# Designing a minibinder against an Hsp20 family protein

The target was an Hsp20/alpha crystallin family protein from Actinomycetota, possibly a single domain of it. The binding site centred on a helix near its N-terminus and the neighbouring loops.

Target sequence: MAERRWDPWREFIRIQDELSRMFQRVFGPGKEMAVPWTPLVDVYEKDDRYIVSVELPDIRPEDIDVSVIDNTLRIKGERKHVYEAKPENYVRSERFYGPFERTIELPMSVKTEEVEATYKDGLLQINLPKVEVKKGKEIKVKAA

Starting binder, 64 residues: SSERARRAFRAEAQLLRRTLVANFRLLKRIYDTVPLSRGGRRDIREMMASLLRRIRVAEEQLAQ

Folding the sequences together gives this model.
Amino acid sequence: MAERRWDPWREFIRIQDELSRMFQRVFGPGKEMAVPWTPLVDVYEKDDRYIVSVELPDIRPEDIDVSVIDNTLRIKGERKHVYEAKPENYVRSERFYGPFERTIELPMSVKTEEVEATYKDGLLQINLPKVEVKKGKEIKVKAA
Amino acid sequence: SSERARRAFRAEAQLLRRTLVANFRLLKRIYDTVPLSRGGRRDIREMMASLLRRIRVAEEQLAQ
Repeated sequence: MAERRWDPWREFIRIQDELSRMFQRVFGPGKEMAVPWTPLVDVYEKDDRYIVSVELPDIRPEDIDVSVIDNTLRIKGERKHVYEAKPENYVRSERFYGPFERTIELPMSVKTEEVEATYKDGLLQINLPKVEVKKGKEIKVKAA
Repeated sequence: SSERARRAFRAEAQLLRRTLVANFRLLKRIYDTVPLSRGGRRDIREMMASLLRRIRVAEEQLAQ
């Protein structure tokens, strides 16, 4: 007489296997689900700085990690569900949830100690002053 | 002990439920936004239905 109880761990393993096999059928070998999503970004260059705007609605500031090394800006974190929602009630679901990551290579190095980040109304704005580079001198060509 | 086993069961069932919901939302997004073949759309739709059934089972277990 086999006694089979519902076991969450076995269900977890089974569904991961089924999802993986389905993804391979639909998207082909090598496609996996577990990559961080990438937020939308604008990079605006001013004479003395870069202004980076990142669309990150419904994310708590403490869940956002901003780091800068030389000219490389990295933004990572996680968007969590704001409330418990019944999945079958979604008529359409286009937003990414879970971990996110974006890496941006800026044209010039920045003063990492002077970088400032603010988050308001779902927009992360990062102000990155450029390392001051001595301007070349304009040389006027004279007729001989 | 039996109490520790019960708490572990419920914690694991809740984690499973959250995982199933997250995967359903991901598949819904793919279904709504990615150009797919008819076979691909059917496969995703069938998996979404399976996830809903498994979510209901997990919820029933947690209600006990």

The binder had two helices joined by a loop. Both lay against the target's W6 and the hydrophobic helical face bearing F12, I15, L19 and M22, while the second also formed salt bridges with the target's E11, E18 and R25.

All structures and binding effects here were computed, not measured. Each variant carried substitutions in the binder and was compared with the baseline, the best design up to that point.

## 1. M47F

M47F ranked level with the starting design and was not kept. In the second helix, phenylalanine covered the target's E18, L19 and M22, just as methionine had. This patch apparently accepted either a flexible or an aromatic hydrophobic side chain.

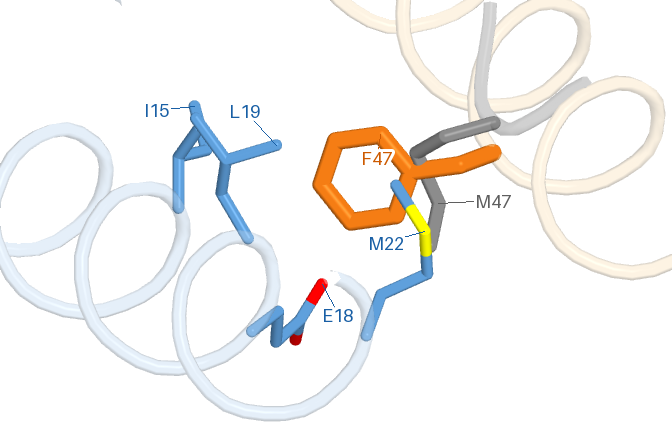
M47F with target I15, E18, L19 and M22, coloured like all close-ups: old side chain gray, new one orange, target residues blue. Dashes in these pictures mark polar contacts in a single prediction; the text follows the consensus of the predictions, so the two can differ.

## 2. N23P/D32E/D43W

N23P/D32E/D43W ranked far worse, and its placement on the target was uncertain. In the baseline, binder N23 touched target L19, D43 paired with target R25, and D32 had no consistent partner. Proline can disrupt a helix and tryptophan cannot form a salt bridge, so either might have contributed.

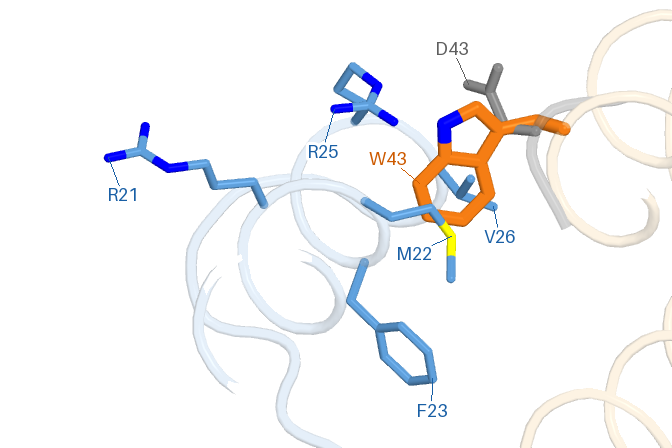
D43W laid onto the baseline pose, with target R21, M22, F23, R25 and V26.

## 3. T19A/V34L/D43F

T19A/V34L/D43F was expected to hurt binding and gave no reliable complex. Binder T19 had rested on target F12, and V34 in the loop had grazed target F27. Alanine offered less packing surface, and phenylalanine removed the charge facing target R25, but neither effect was isolated.

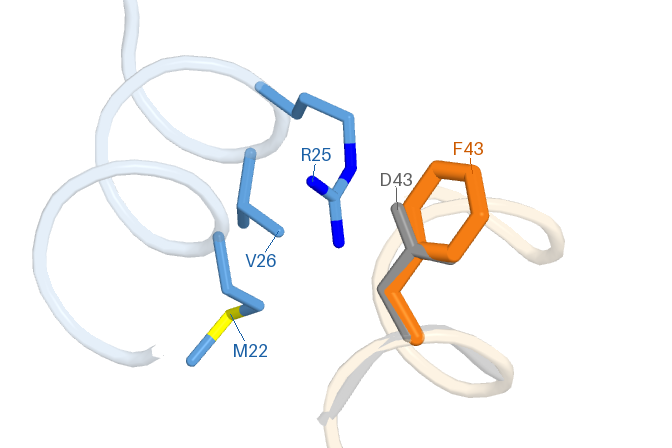
D43F laid onto the baseline pose, with target M22, R25 and V26.

## 4. F24Q/K28R/V57Q

F24Q/K28R/V57Q left predicted affinity essentially unchanged, so the baseline stood. Binder positions 24 and 28 had no lasting target contact before or after. Glutamine at 57 lay against target W6 as valine had, suggesting that this contact tolerated a polar side chain.

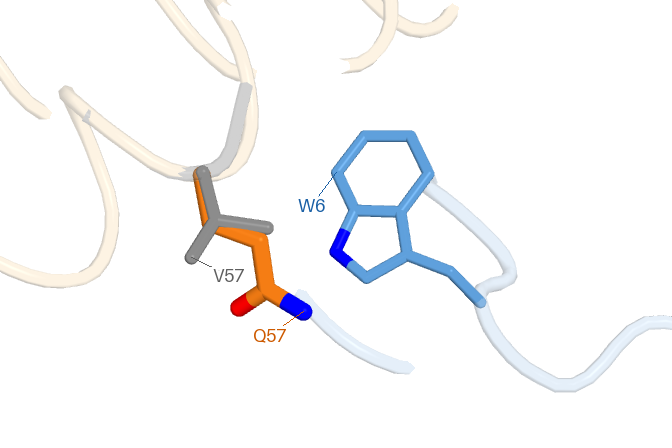
V57Q with target W6, the old binder laid onto the new pose.

## 5. F9Y/L27F/D32Y

F9Y/L27F/D32Y ranked lower, with no dependable binding geometry. Binder F9 had sat against target W6 and P8, and L27 against target M22 and F23, while D32 lacked a regular partner. An added hydroxyl or a bulkier ring may have fitted these hydrophobic contacts poorly.

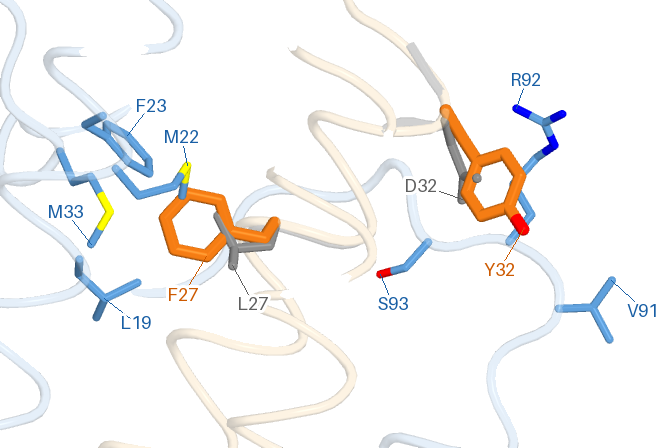
L27F and D32Y laid onto the baseline pose, with target L19, M22, F23, M33, V91, R92 and S93.

## 6. R29E

The predicted effect of R29E was neutral, and it was dropped. Neither side chain at this first-helix position engaged the target consistently, which probably explains why even a charge reversal mattered little.

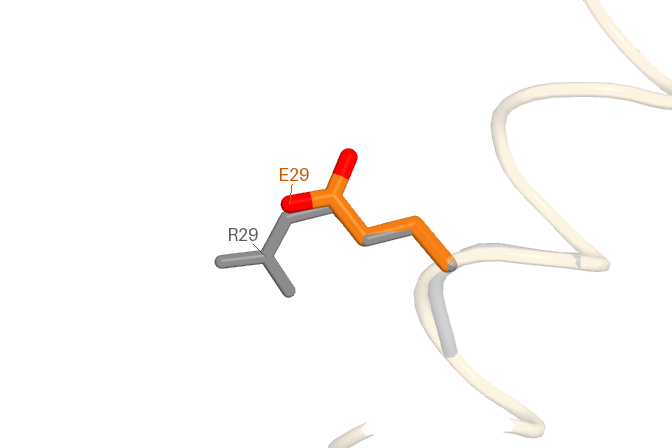
R29E, the old binder laid onto the new pose, with no target residue close enough to draw.

## 7. N23G/L26F/R29N

N23G/L26F/R29N ranked about the same and was not adopted. Glycine at 23 gave up target L19 and only brushed V35, while phenylalanine at 26 packed against target M33, which leucine had merely grazed. Position 29 stayed uninvolved. The binder also shifted, so gains and losses may have cancelled.

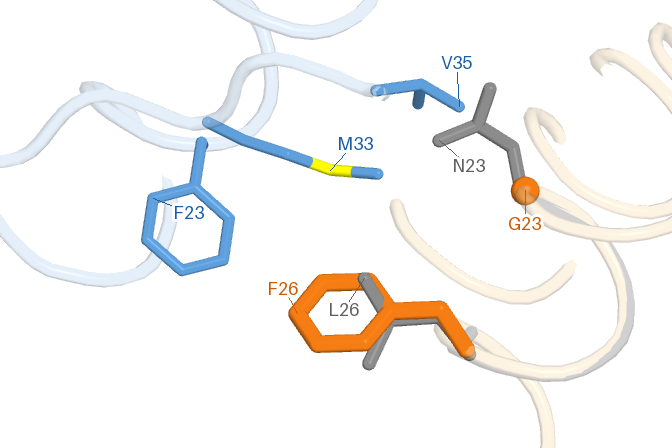
L26F and N23G with target F23, M33 and V35, the old binder laid onto the new pose.

## 8. R17H

R17H made no appreciable difference to the ranking and was set aside. Although binder position 17 neighboured the interface residue L16, neither arginine nor histidine held a target contact there. Adjacent residues in a helix point in different directions.

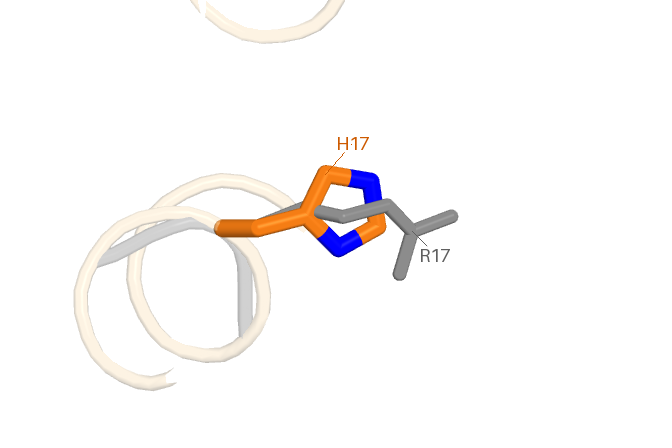
R17H, the old binder laid onto the new pose, with no target residue close enough to draw.

## 9. K28Y

K28Y was expected neither to help nor to hurt, leaving the starting design in place. Like lysine, tyrosine found no stable partner on the target, so its ring apparently added no useful packing.

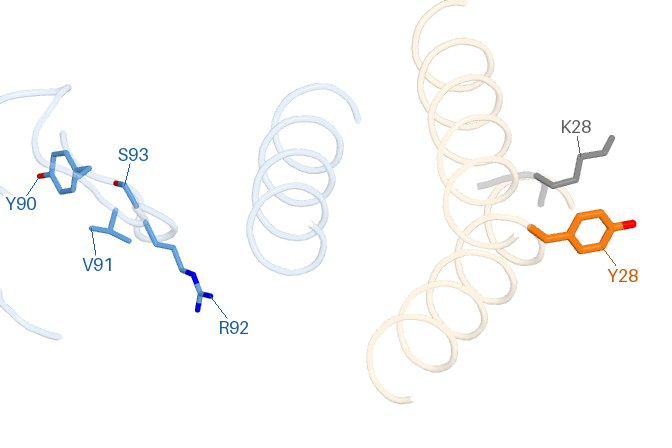
K28Y with target Y90, V91, R92 and S93.

## 10. L26E

With L26E, predicted affinity increased, and this variant became the baseline. Leucine in the first helix had only skimmed target M33, whereas glutamate packed against both M33 and V35. Binder N23 and L27 also reached this target loop, although L27 lost target F23.

No salt bridge appeared. Glutamate may have suited the loop by packing with its methylene groups while leaving its charge exposed to water.

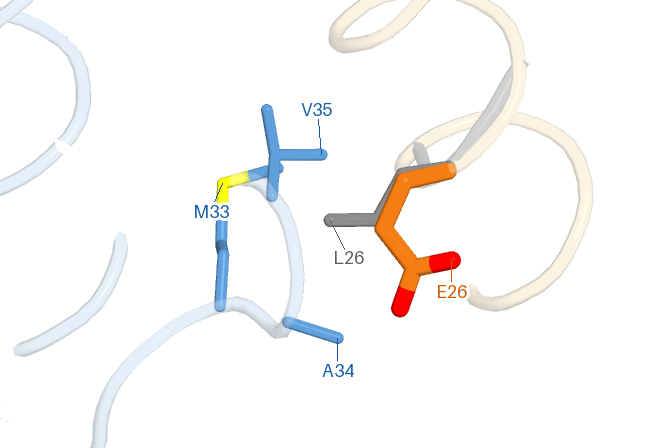
L26E with target M33, A34 and V35, the old binder laid onto the new pose.

## 11. R4L/E12Y/L27I

R4L/E12Y/L27I had a strongly negative predicted effect, and no trustworthy pose emerged. Binder R4 had touched target M108, and L27 had packed against target M22 and M33. Binder E12 had lain against target P8 and W9, hydrogen bonding to the latter. Losing that carboxylate or altering the branching at 27 could each have been costly.

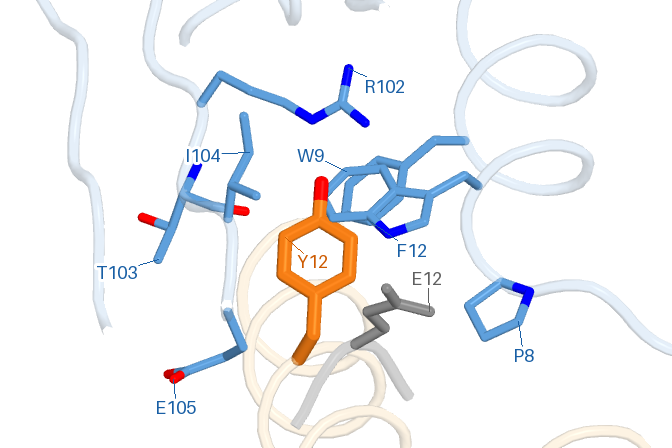
E12Y laid onto the baseline pose, with target P8, W9, F12, R102, T103, I104 and E105.

## 12. A8R/A13V/T19Y

A8R/A13V/T19Y ranked higher and was carried forward. All three first-helix side chains grew. Arginine at 8 packed against target E105 and P107, where alanine had scarcely reached E105. Valine at 13 kept target W6 and added P8.

Threonine at 19 had contacted only target F12, but tyrosine also reached I15, L19 and V35, spanning helix and loop. Broader packing plausibly explained the gain, though no single substitution could be credited.

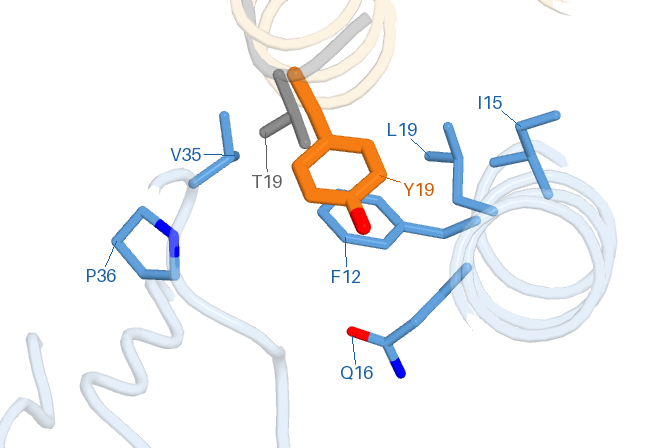
T19Y with target F12, I15, Q16, L19, V35 and P36.

## 13. N23S

Predicted affinity decreased with N23S, so the baseline was retained. Asparagine had packed against target L19 and V35, while serine made only glancing contact with these and M33. In this setting, the shorter side chain probably filled the space between the target's helix and loop less well.

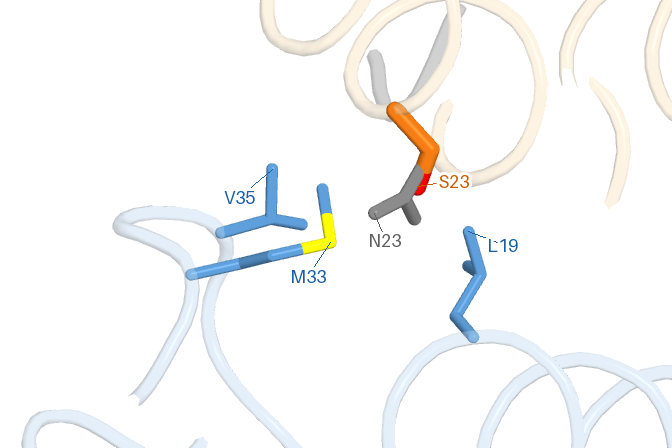
N23S with target L19, M33 and V35.

## 14. R38E

R38E ranked alongside the baseline without replacing it. Position 38, early in the binder's second helix, had no persistent target contact with either charge, consistent with the neutral result.

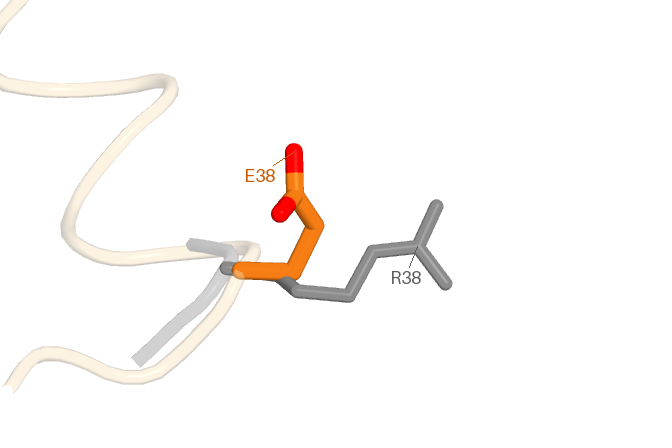
R38E, with no target residue close enough to draw.

## 15. Y19E/E26H/L27F

Y19E/E26H/L27F was expected to hurt greatly, and the binder's position could not be predicted reliably. Binder Y19 had covered target F12, I15, L19 and V35, while E26 met target A34 and V35, and L27 met target M22. A carboxylate on the hydrophobic patch beneath Y19 was a plausible liability, but the other substitutions may have contributed.

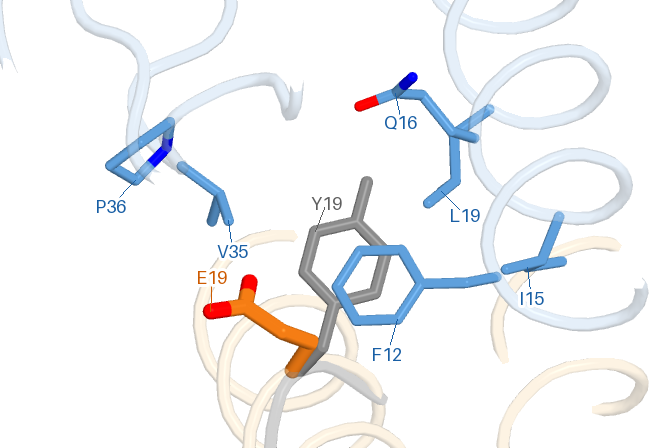
Y19E laid onto the baseline pose, with target F12, I15, Q16, L19, V35 and P36.

## 16. L15A/N23S/R54N

L15A/N23S/R54N ranked far better and became the baseline. Binder position 15 exchanged leucine's contact with target T103 for alanine's with W9. Serine at 23 again loosened the packing on target L19 and V35. Asparagine at 54 kept target I15 but gave up arginine's salt bridges to E11 and E18, along with its proximity to the like-charged R14.

Because N23S alone had ranked lower, the gain probably came from L15A, R54N or the combination. Less bulk at 15 or less repulsion at 54 may have let the helices settle differently, although the contacts did not fully explain so large an effect.

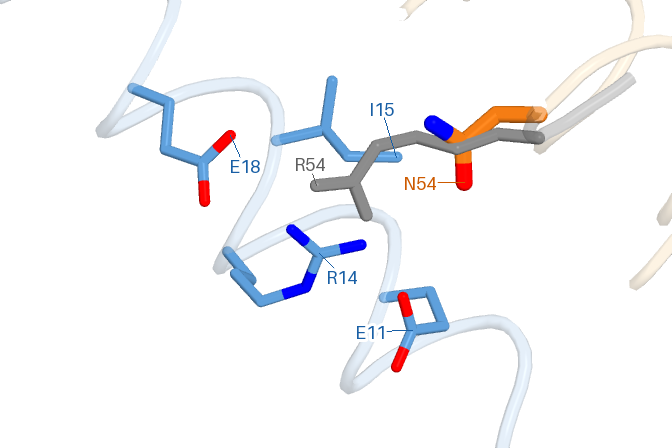
R54N with target E11, R14, I15 and E18.

## 17. F9Y/A15E/S23E

F9Y/A15E/S23E ranked far lower and was discarded. Tyrosine at 9 kept target P8 but lost R4 and W6. Glutamate at 15 left target W9, packed along T103 to E105, formed a salt bridge with R102 and hydrogen bonded to the E105 backbone. Glutamate at 23 lay against hydrophobic target L19.

Binder E12 also lost target W9, and R8 lost target E105 and L106. The new polar bonds apparently did not compensate for the disturbed packing.

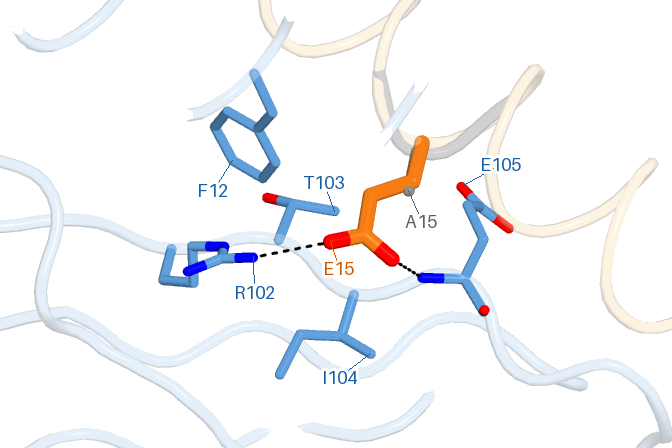
A15E with target F12, R102, T103, I104 and E105, the old binder laid onto the new pose.

## What this target wants from a binder

The best design was variant 16, carrying A8R/A13V/L15A/T19Y/N23S/L26E/R54N. It ranked far better than the start and had a confidently predicted interface.

Final sequence: SSERARRRFRAEVQALRRYLVASFRELKRIYDTVPLSRGGRRDIREMMASLLRNIRVAEEQLAQ

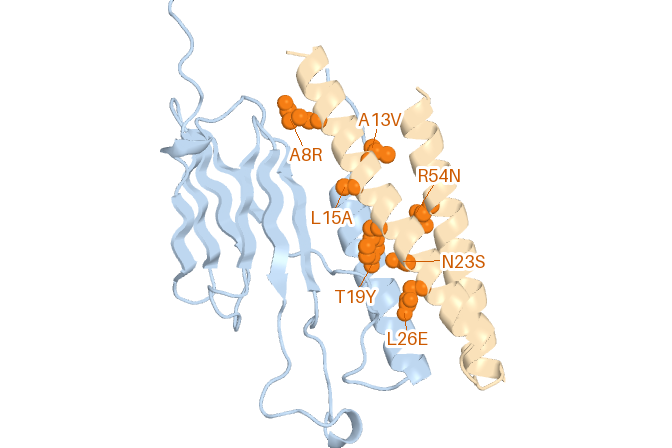
The final complex, with the target pale blue, the binder pale orange and side chains that differ from the start as orange spheres.

The predictions favored a largely hydrophobic binder face: F9, V13 and L16 around target W6 and P8, Y19 on target F12 and V35, and L20, L27, I30, L36, I44 and M47 along the target helix from I15 to F27. Position 47 also accepted phenylalanine.

Among charged binder residues, the favored design had R8 against target E105 to P107, E12 beside target W9, E26 against the target's M33 loop, and D43 paired with target R25. Alanine at 15 and neutral asparagine at 54 were favored as a pair, alongside serine at 23, which had been unfavorable alone. Binder positions 17, 24, 28, 29, 38 and 57 tolerated the changes tried.

The predictions argued for caution with tyrosine at binder positions 9 or 12, glutamate at 15, 19 or 23, proline at 23, replacements for L27 and aromatics at 43, although all were tested only in combinations. Overall, they favored preserving close packing over adding salt bridges at its expense.